The target is a bacterial C-type lysozyme inhibitor domain-containing protein.

Target sequence: MLKTIPILLAFGLISGPALAAQMEMSCENPRREYLATFDETTNTFKVQAEGADSFYIIKRIEDDGNGLILRGKTIKGGPDFAAYLGAKKRIEFIDGGEVIQTDPCK

Starting minibinder: SEEALETAYQILQMLRNIFNANGGRLSKSQRNDARILFKELEDIFEEEEEEEEEEEEEEEESEDEGFSFAAIRAEAAELRRQYEAIEAASSQ

Predicted structure:
């Protein structure tokens, strides 16, 4: 039984996550400026500074309705982090449950 | 260590996601990301190898089947082969 209903699945096929949802921030600390990029498709958080790229470990992603918050740890066994991708873009670094540094981002 | 194992697992998951994002094709940027992640993972394996030799018998994981350095290393090796094939086809 060939239902002749023209299957408009063509747009259904392209409705998947065809493009990576990337959110890029330009961040700074007293030492230097860097880019921080969250790629939702790959669940990666990349930090790019002059000649050096690294990836933080995302443990949780929170969404308070107006922005994503990534929480996790840096790969090199440094402090934990919280990256705010919404209205007040920033990366907080956390040691012993306390924010020890906040890098503003744009 | 337990932190090292968790970190290696998370890096492996990032690699899996990268390889699956475009049906097995990698963009130039994704190939660079994979290279960095493989290097980080190798550094972890090297560090754990040194600790393992010193302790020898202390932490035997005979019961861990799906989440161990051996399992992560095996899958990472498979992904590395795929990465190298992609690099060869795209650059030279």
């Amino acid at each position: 039984m060939l239902k002749t209903i023209p299957i408009l699945l063509a747009f259904g096929l392209i409705s998947g996550p065809a493009l990576a949802a990337q959110m890029e921030m330009s961040c700074e600390n007293p030492r230097r400026e860097y880019l921080a990029t969250f790629d939702e498709t790959t669940n990666t958080f990349k930090v790019q500074a002059e000649g050096a790229d690294s990836f933080y470990i995302i443990k949780r992603i929170e969404d308070d309705g107006n922005g994503l918050i990534l929480r996790g740890k840096t790969i090199k066994g440094g402090p934990d982090f919280a990256a705010y991708l919404g209205a007040k873009k920033r990366i907080e670094f956390i040691d012993g449950g306390e924010v020890i540094q906040t890098d503003p981002c744009k | 260590s337990e932190e090292a194992l968790e970190t290696a697992y998370q890096i492996l998951q990032m690699l899996r996601n990268i390889f699956n994002a475009n049906g097995g094709r990698l963009s130039k940027s994704q190939r660079n990301d994979a290279r960095i992640l493989f290097k980080e993972l190798e550094d972890i394996f090297e560090e754990e190898e040194e600790e393992e030799e010193e302790e020898e018998e202390e932490e035997e994981e005979s019961e861990d089947e799906g989440f161990s350095f051996a399992a992560i290393r095996a899958e990472a090796a498979e992904l590395r082969r795929q990465y190298e094939a992609i690099e060869a086809a795209s650059s030279q």

Every structure and outcome here reflects how a prediction model sees the interface, and none comes from a lab measurement.

## Candidate 1: Changing charges

What happens if the binder swaps E to D at position 3, I to R at 11 and D to S at 33? E3 and I11 graze target K73 and I57 respectively, while D33 lies against target F55 and forms a salt bridge with K46.

Result: Predicted affinity falls sharply, and no reliable binding pose emerges. Losing the K46 bridge may contribute. The starting design remains the parent, the best design so far and the base for new swaps.

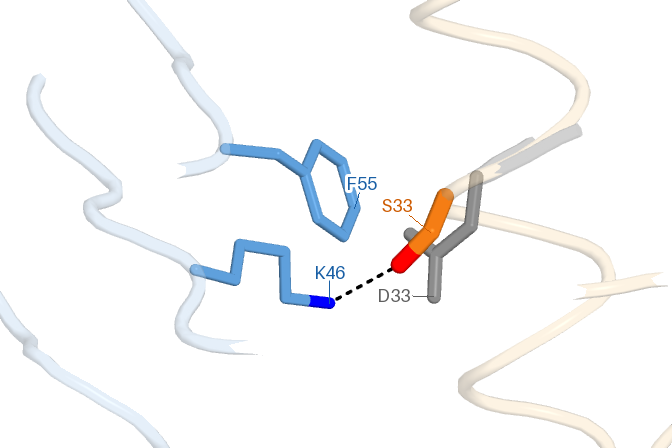
D to S at position 33 near target K46 and F55, with the old side chain gray, the new one orange and target residues blue. Only one of the repeated predictions is pictured each time, with dashes for its possible hydrogen bonds; a bond that most other predictions lack is treated as absent in the text.

## Candidate 2: Two rings and a threonine

How about A to H at position 21, D to Y at 33 and I to T at 36? A21 skims target T41 and T42, D33 pairs with target K46, and I36 rests on target D53 and F55.

Result: The swaps are expected to hurt badly, and the binder cannot be placed with confidence. Removing a charge pair and some nonpolar cover from F55 is a plausible cause.

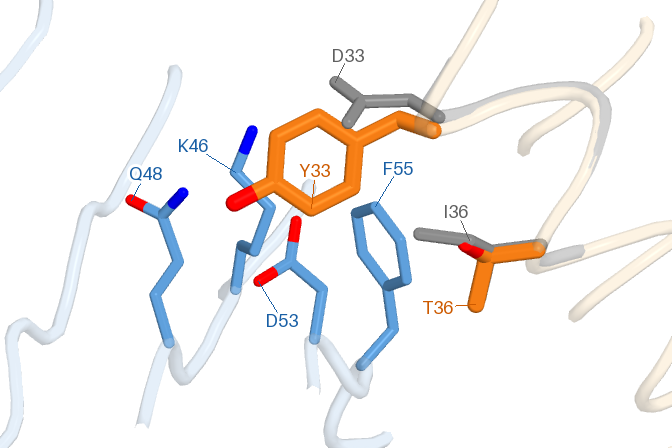
D to Y at position 33 and I to T at 36, overlaid on the parent's pose near target K46, D53 and F55.

## Candidate 3: Across both helices

Can the binder take Q to L at position 10, N to M at 17, L to N at 37 and E to K at 40? On the target, Q10 meets I57, N17 hydrogen-bonds to the T42 backbone, L37 covers F55 and E40 brushes I75.

Result: Predicted binding is greatly reduced, with no dependable pose. Methionine cannot reproduce the amide's hydrogen bond, and asparagine probably suits F55 less than leucine does.

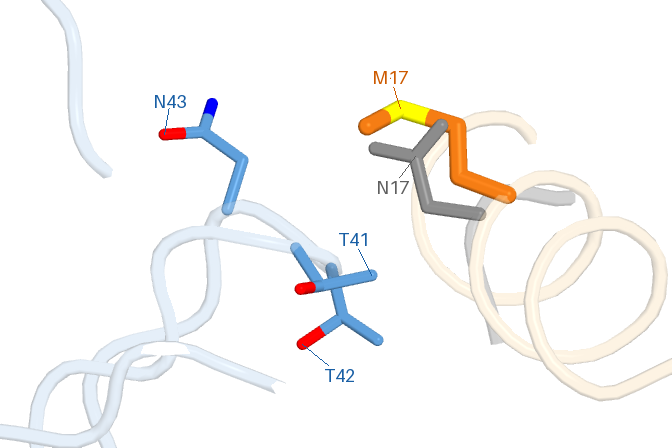
N to M at position 17, overlaid on the parent's pose beside target T41, T42 and N43.

## Candidate 4: Aspartates and valines

What follows from T to D at position 7, Q to D at 10, and I to V at both 36 and 86? T7 and Q10 touch target I57, and T7 hydrogen-bonds to target K73. I36 contacts target D53 and F55, while I86, in the third helix, has no steady partner.

Result: Predicted affinity rises, and this becomes the parent. Both aspartates keep contact with I57 and form salt bridges with target K59, which loses its bridge to binder E6. D7 also pairs with K73, and V36 stays on F55. Matching acids to lysines likely helps, although no swap is tested alone.

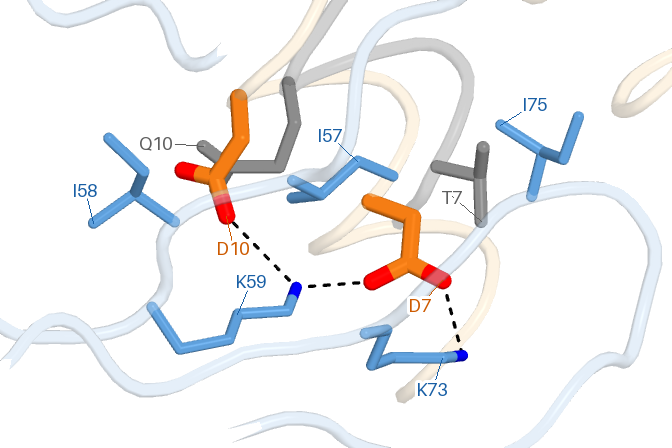
T to D at position 7 and Q to D at 10, with target I57, K59 and K73.

## Candidate 5: Tryptophan at 33

What about N to L at position 17, A to N at 21, D to W at 33 and D to Q at 43? N17 bonds to target T42, with A21 nearby, while D33 and D43 pair with target K46 and K76 respectively.

Result: The modelled interface deteriorates severely, leaving the pose uncertain. Giving up a hydrogen bond and the salt bridges together may be too costly.

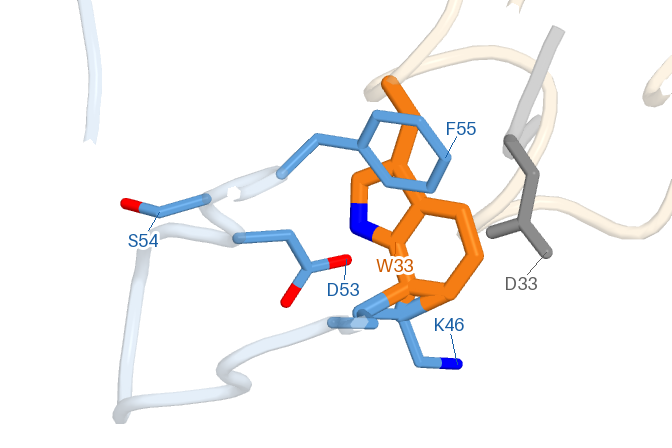
D to W at position 33, near target K46, D53 and F55.

## Candidate 6: Glycine at 7

How does the binder respond to D to G at position 7, N to Q at 17 and L to Y at 37? D7 bridges target K59 and K73, N17 bonds to target T42, and L37 leans on target F55.

Result: This set is predicted to be very harmful and yields no trustworthy pose. Glycine removes a charge and may loosen the helix, while the larger replacements may fit poorly.

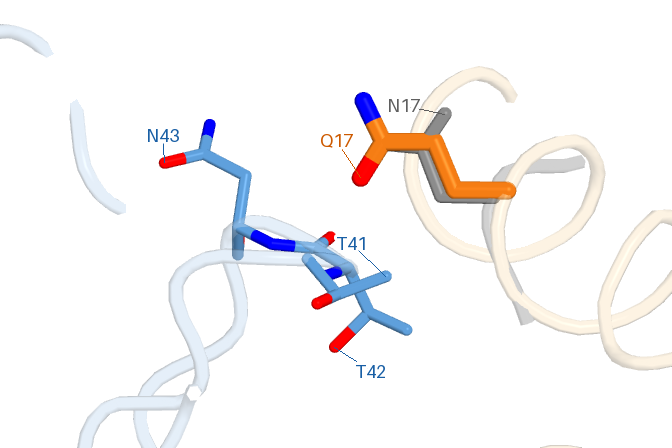
N to Q at position 17, superimposed on the parent's pose near target T41, T42 and N43.

## Candidate 7: Tryptophan at 36

What comes of D to S at position 7, D to I at 10, V to W at 36 and D to E at 43? The three aspartates engage target K59, K73 and K76, and V36 touches target F55.

Result: Predicted affinity drops steeply. W36 contacts target S54, F55 and I75 and hydrogen-bonds to the D53 backbone, while E43 keeps the K76 bridge. However, positions 7 and 10 lose their salt bridges, which may outweigh those gains even though binder E6 regains K59.

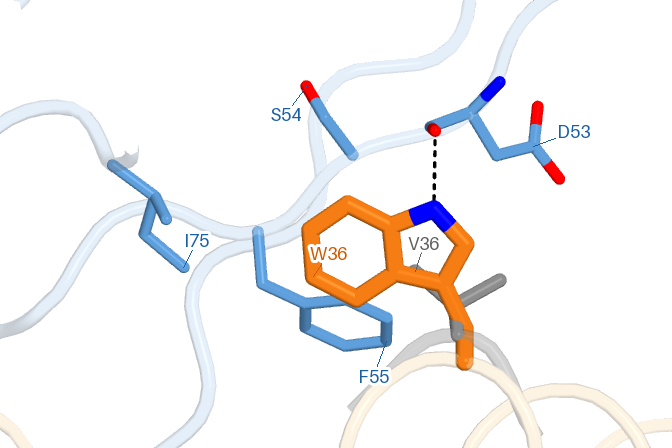
V to W at position 36, among target D53, S54, F55 and I75.

## Candidate 8: Three amides

Does the first helix accept D to Q at position 7, M to Q at 14 and I to N at 18? D7 pairs with target K59 and K73, while M14 and I18 rest on target T44 and T42 respectively.

Result: Predicted binding is much reduced, and the placement is unreliable. Besides the lost charge, polar amides may be poorer partners for the threonines' methyl groups.

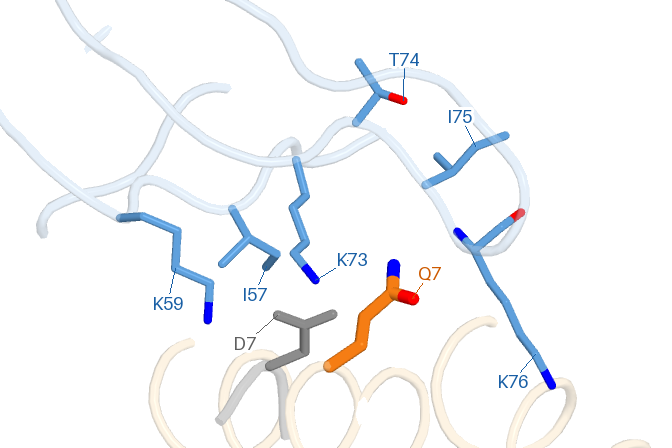
D to Q at position 7, with target I57, K59 and K73.

## Candidate 9: Aromatics at the edges

What do E to Y at position 6, N to S at 17, E to F at 40 and E to Y at 47 do? N17 bonds to target T42. The glutamates only skim the target: E6 at K59, E40 at S54, F55 and I75, and E47 at K76.

Result: Predicted binding is essentially unchanged, so the parent stays. F40 settles against S54, F55 and I75, while S17 touches T42 without the hydrogen bond. The tyrosines make little or no contact. Gains and losses may cancel.

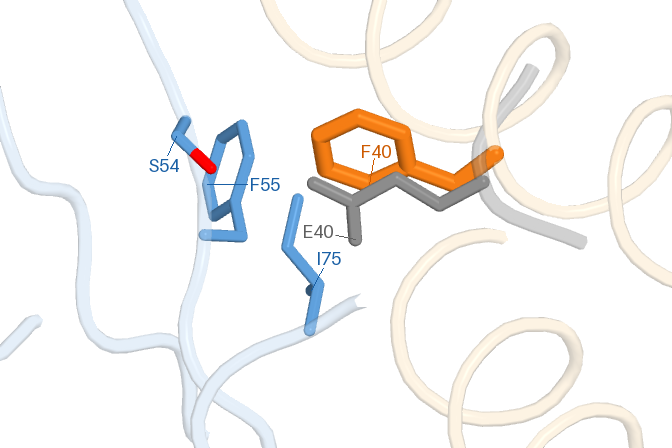
E to F at position 40, beside target S54, F55 and I75.

## Candidate 10: Glycine at 18

How do I to G at position 18, N to Y at 32 and L to R at 37 fare? I18 contacts target T42, N32 grazes target D53, and L37 sits against target F55.

Result: They are expected to hurt greatly, and no convincing pose appears. Losing hydrophobic packing on both helices is a likely reason.

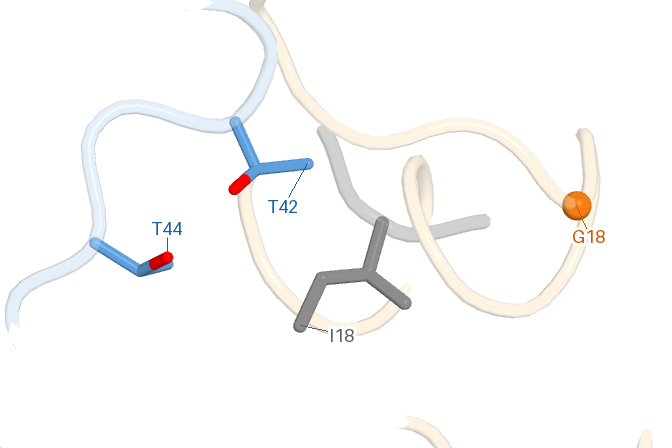
I to G at position 18, overlaid on the parent's pose near target T42 and T44.

## Candidate 11: A longer acid at 7

What changes with D to E at position 7, I to A at 11 and E to V at 40? D7 bridges target K59 and K73, I11 has no steady contact, and E40 lightly touches target S54, F55 and I75.

Result: The modelled interface deteriorates markedly. E7 meets target I57 but bridges neither lysine, and A11 and V40 lack steady contacts. Binder E6 picks up K59, and binder M14 reaches F55. Geometry may matter as much as charge at position 7.

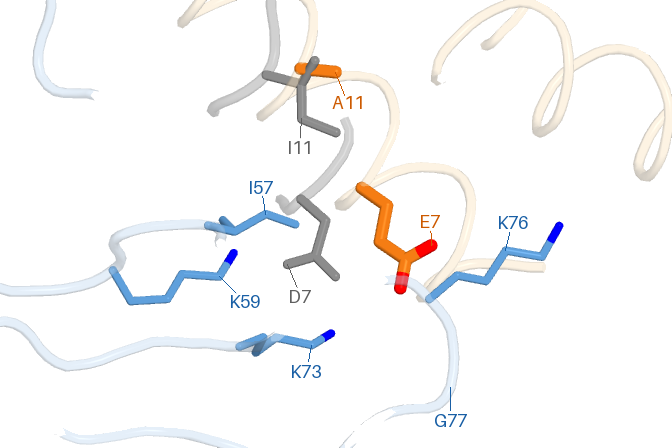
D to E at position 7 and I to A at 11, near target I57, K59 and K73.

## Candidate 12: Arginine at 14

What if we swap E to M at position 3, M to R at 14, V to Y at 36 and E to N at 40? E3 has no steady partner, M14 rests on target T44, and V36 contacts target F55, which E40 brushes.

Result: Predicted affinity falls a long way, with the pose unresolved. A charge at 14 or a bulky ring at 36 could disrupt packing.

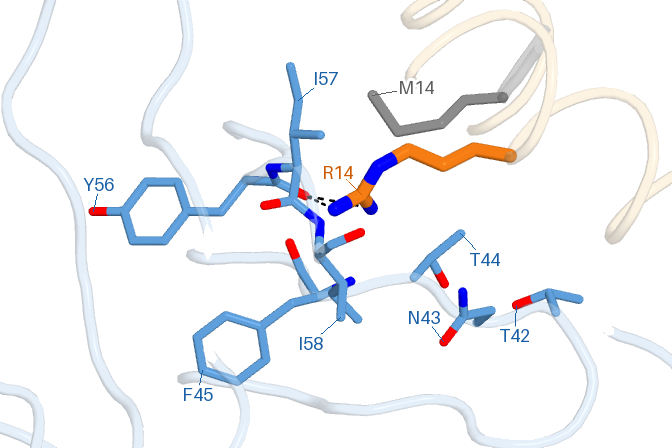
M to R at position 14, with target T42, T44 and I57.

## Candidate 13: Leucine at 33

Where do E to M at position 6, N to Q at 17, D to L at 33 and E to Q at 40 lead? E6 and E40 make only glancing contacts, N17 bonds to target T42, and D33 pairs with target K46 while sitting near the like-charged target D53.

Result: The combination is predicted to be highly harmful, and no clear pose forms. Any relief from repulsion by D53 seems too small to offset disturbing the K46 and T42 contacts.

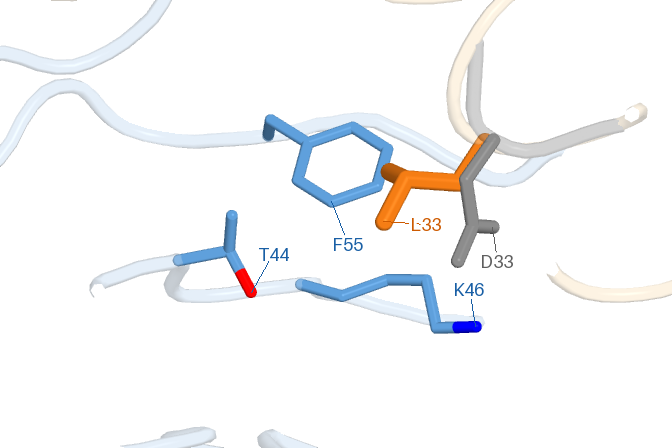
D to L at position 33, superimposed on the parent's pose near target T44, K46 and F55.

## Candidate 14: Tyrosine at 29

What if D to L at position 33 comes with I to N at 18 and S to Y at 29? D33 bridges target K46, which S29 just reaches, and I18 lies on target T42.

Result: Predicted binding is strongly reduced. Y29 contacts target D39, K46 and F55 and hydrogen-bonds to T44, while L33 meets T44 and F55. But N18 only grazes T42, and binder D7, M14 and N17 lose packing contacts. The second helix seems to gain at the first's expense.

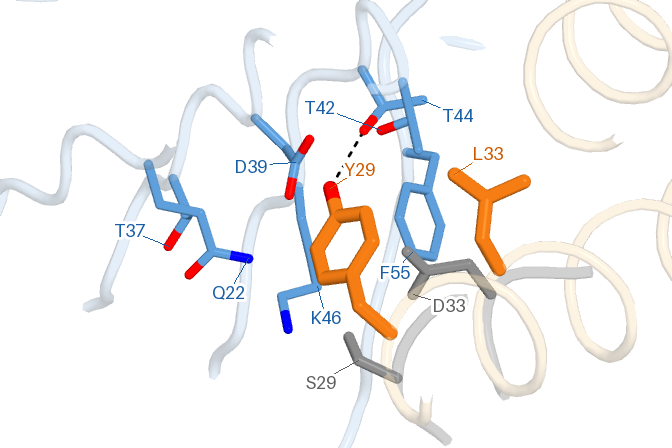
S to Y at position 29 and D to L at 33 near target D39, T44, K46 and F55, with the parent overlaid on the new pose.

## Candidate 15: Asparagine at 7

How about D to N at position 7, L to R at 37, E to I at 40 and E to D at 47? D7 engages target K59 and K73, L37 covers target F55, and E40 and E47 skim target F55 and K76 respectively.

Result: Predicted affinity plunges, with no reliable placement. Putting a charged arginine against F55 may be costly, and neutralizing D7 could add to that.

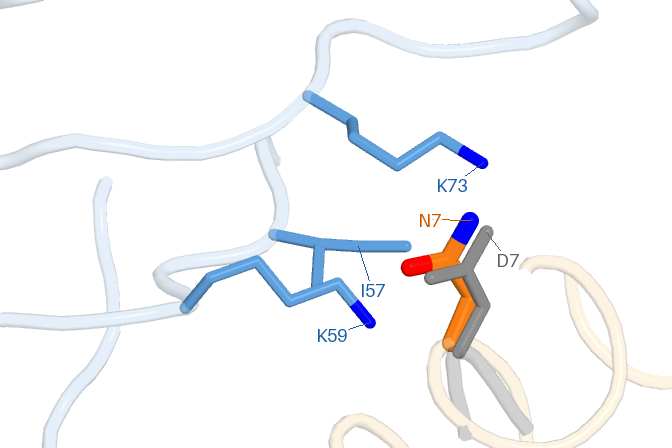
D to N at position 7, overlaid on the parent's pose beside target I57, K59 and K73.

## Candidate 16: Along the first helix

What is the effect of E to M at position 6, D to E at 10, I to L at 11 and M to G at 14? E6 brushes target K59, D10 bridges it, I11 lacks a steady contact, and M14 lies on target T44.

Result: The modelled interface deteriorates badly. E10 and L11 touch target I57, but the K59 bridge disappears and G14 hardly reaches T44. Those losses probably outweigh new packing by binder E40 and E47.

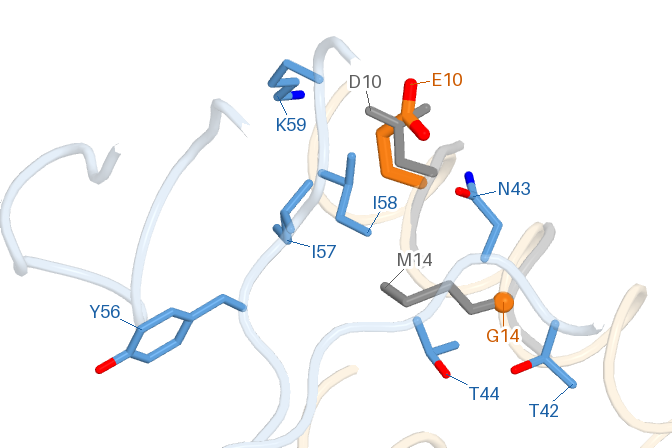
D to E at position 10 and M to G at 14, near target T44, I57 and K59.

## Candidate 17: Three glutamates

What happens with E to D at position 6, E to Q at 40 and E to G at 55? E6 grazes target K59, E40 skims target S54, F55 and I75, and binder E55 has no steady contact.

Result: These swaps are expected to help, and the candidate becomes the parent. Q40 lies against target F55 and hydrogen-bonds to its backbone, while D6 and G55 gain no contacts. Unlike charged glutamate, glutamine can donate a hydrogen bond, which offers a plausible explanation, though the swaps are not tested separately.

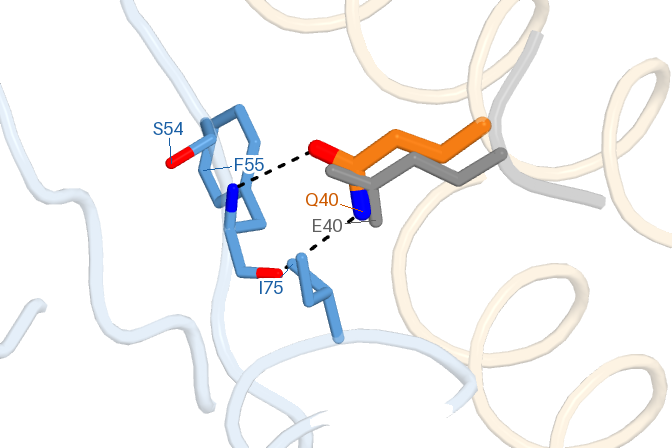
E to Q at position 40, beside target S54, F55 and I75.

## Candidate 18: Revisiting starting residues

What if we swap back D to T at position 7, V to I at 36 and Q to E at 40? D7 bridges target K59 and K73, V36 now touches target D53 and F55, and Q40 bonds to the F55 backbone.

Result: Predicted binding is about the same, and the parent is kept. T7 hydrogen-bonds to K73, I36 keeps valine's partners, and E40 moves onto target I75. Binder D6 gains a K59 bridge, perhaps compensating, but binder E3 and E47 lose their own salt bridges. The contacts do not fully explain the tie.

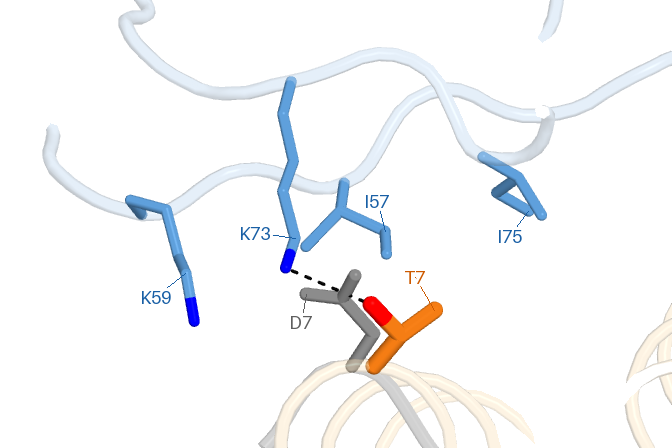
D to T at position 7, near target I57, K59 and K73.

## What the target wants

The best design overall is candidate 17, which also carries the swaps from candidate 4: SEEALDDAYDILQMLRNIFNANGGRLSKSQRNDARVLFKQLEDIFEEEEEEEEEGEEEEEESEDEGFSFAAIRAEAAELRRQYEAVEAASSQ

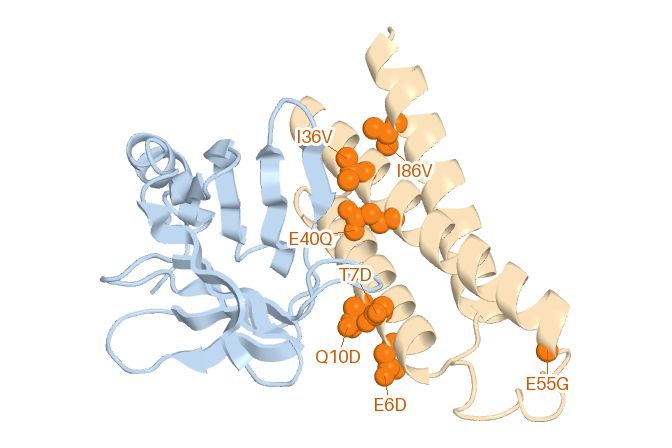
The final complex, with the target pale blue, the binder pale orange and side chains that differ from the start as orange spheres.

The predictions favor acids facing the target's lysines: binder D7 and D10 at K59, D7 and E3 at K73, D33 at K46, and E47 at K76. Short aspartates form bridges at 7 and 10 that glutamates miss, although threonine at 7 is tolerated in a design with D6. Every candidate replacing D33 fares much worse.

Around target F55, the predictions favor valine or isoleucine at binder position 36 and leucine at 37. Glutamine at 40 adds a backbone hydrogen bond, though glutamate and phenylalanine also appear there in candidates that match their parents. Against target T42 and T44, the preference is for hydrophobic M14 and I18, with a small polar residue at 17, while binder I11 helps cover target I57.

The predictions argue against glycine or polar residues at 14 and 18, polar or charged residues at 37, and large rings at 33 or 36. Because every swap comes in a group, these are inferences, but they suggest that a bulky side chain's new contacts seldom make up for lost salt bridges and packing.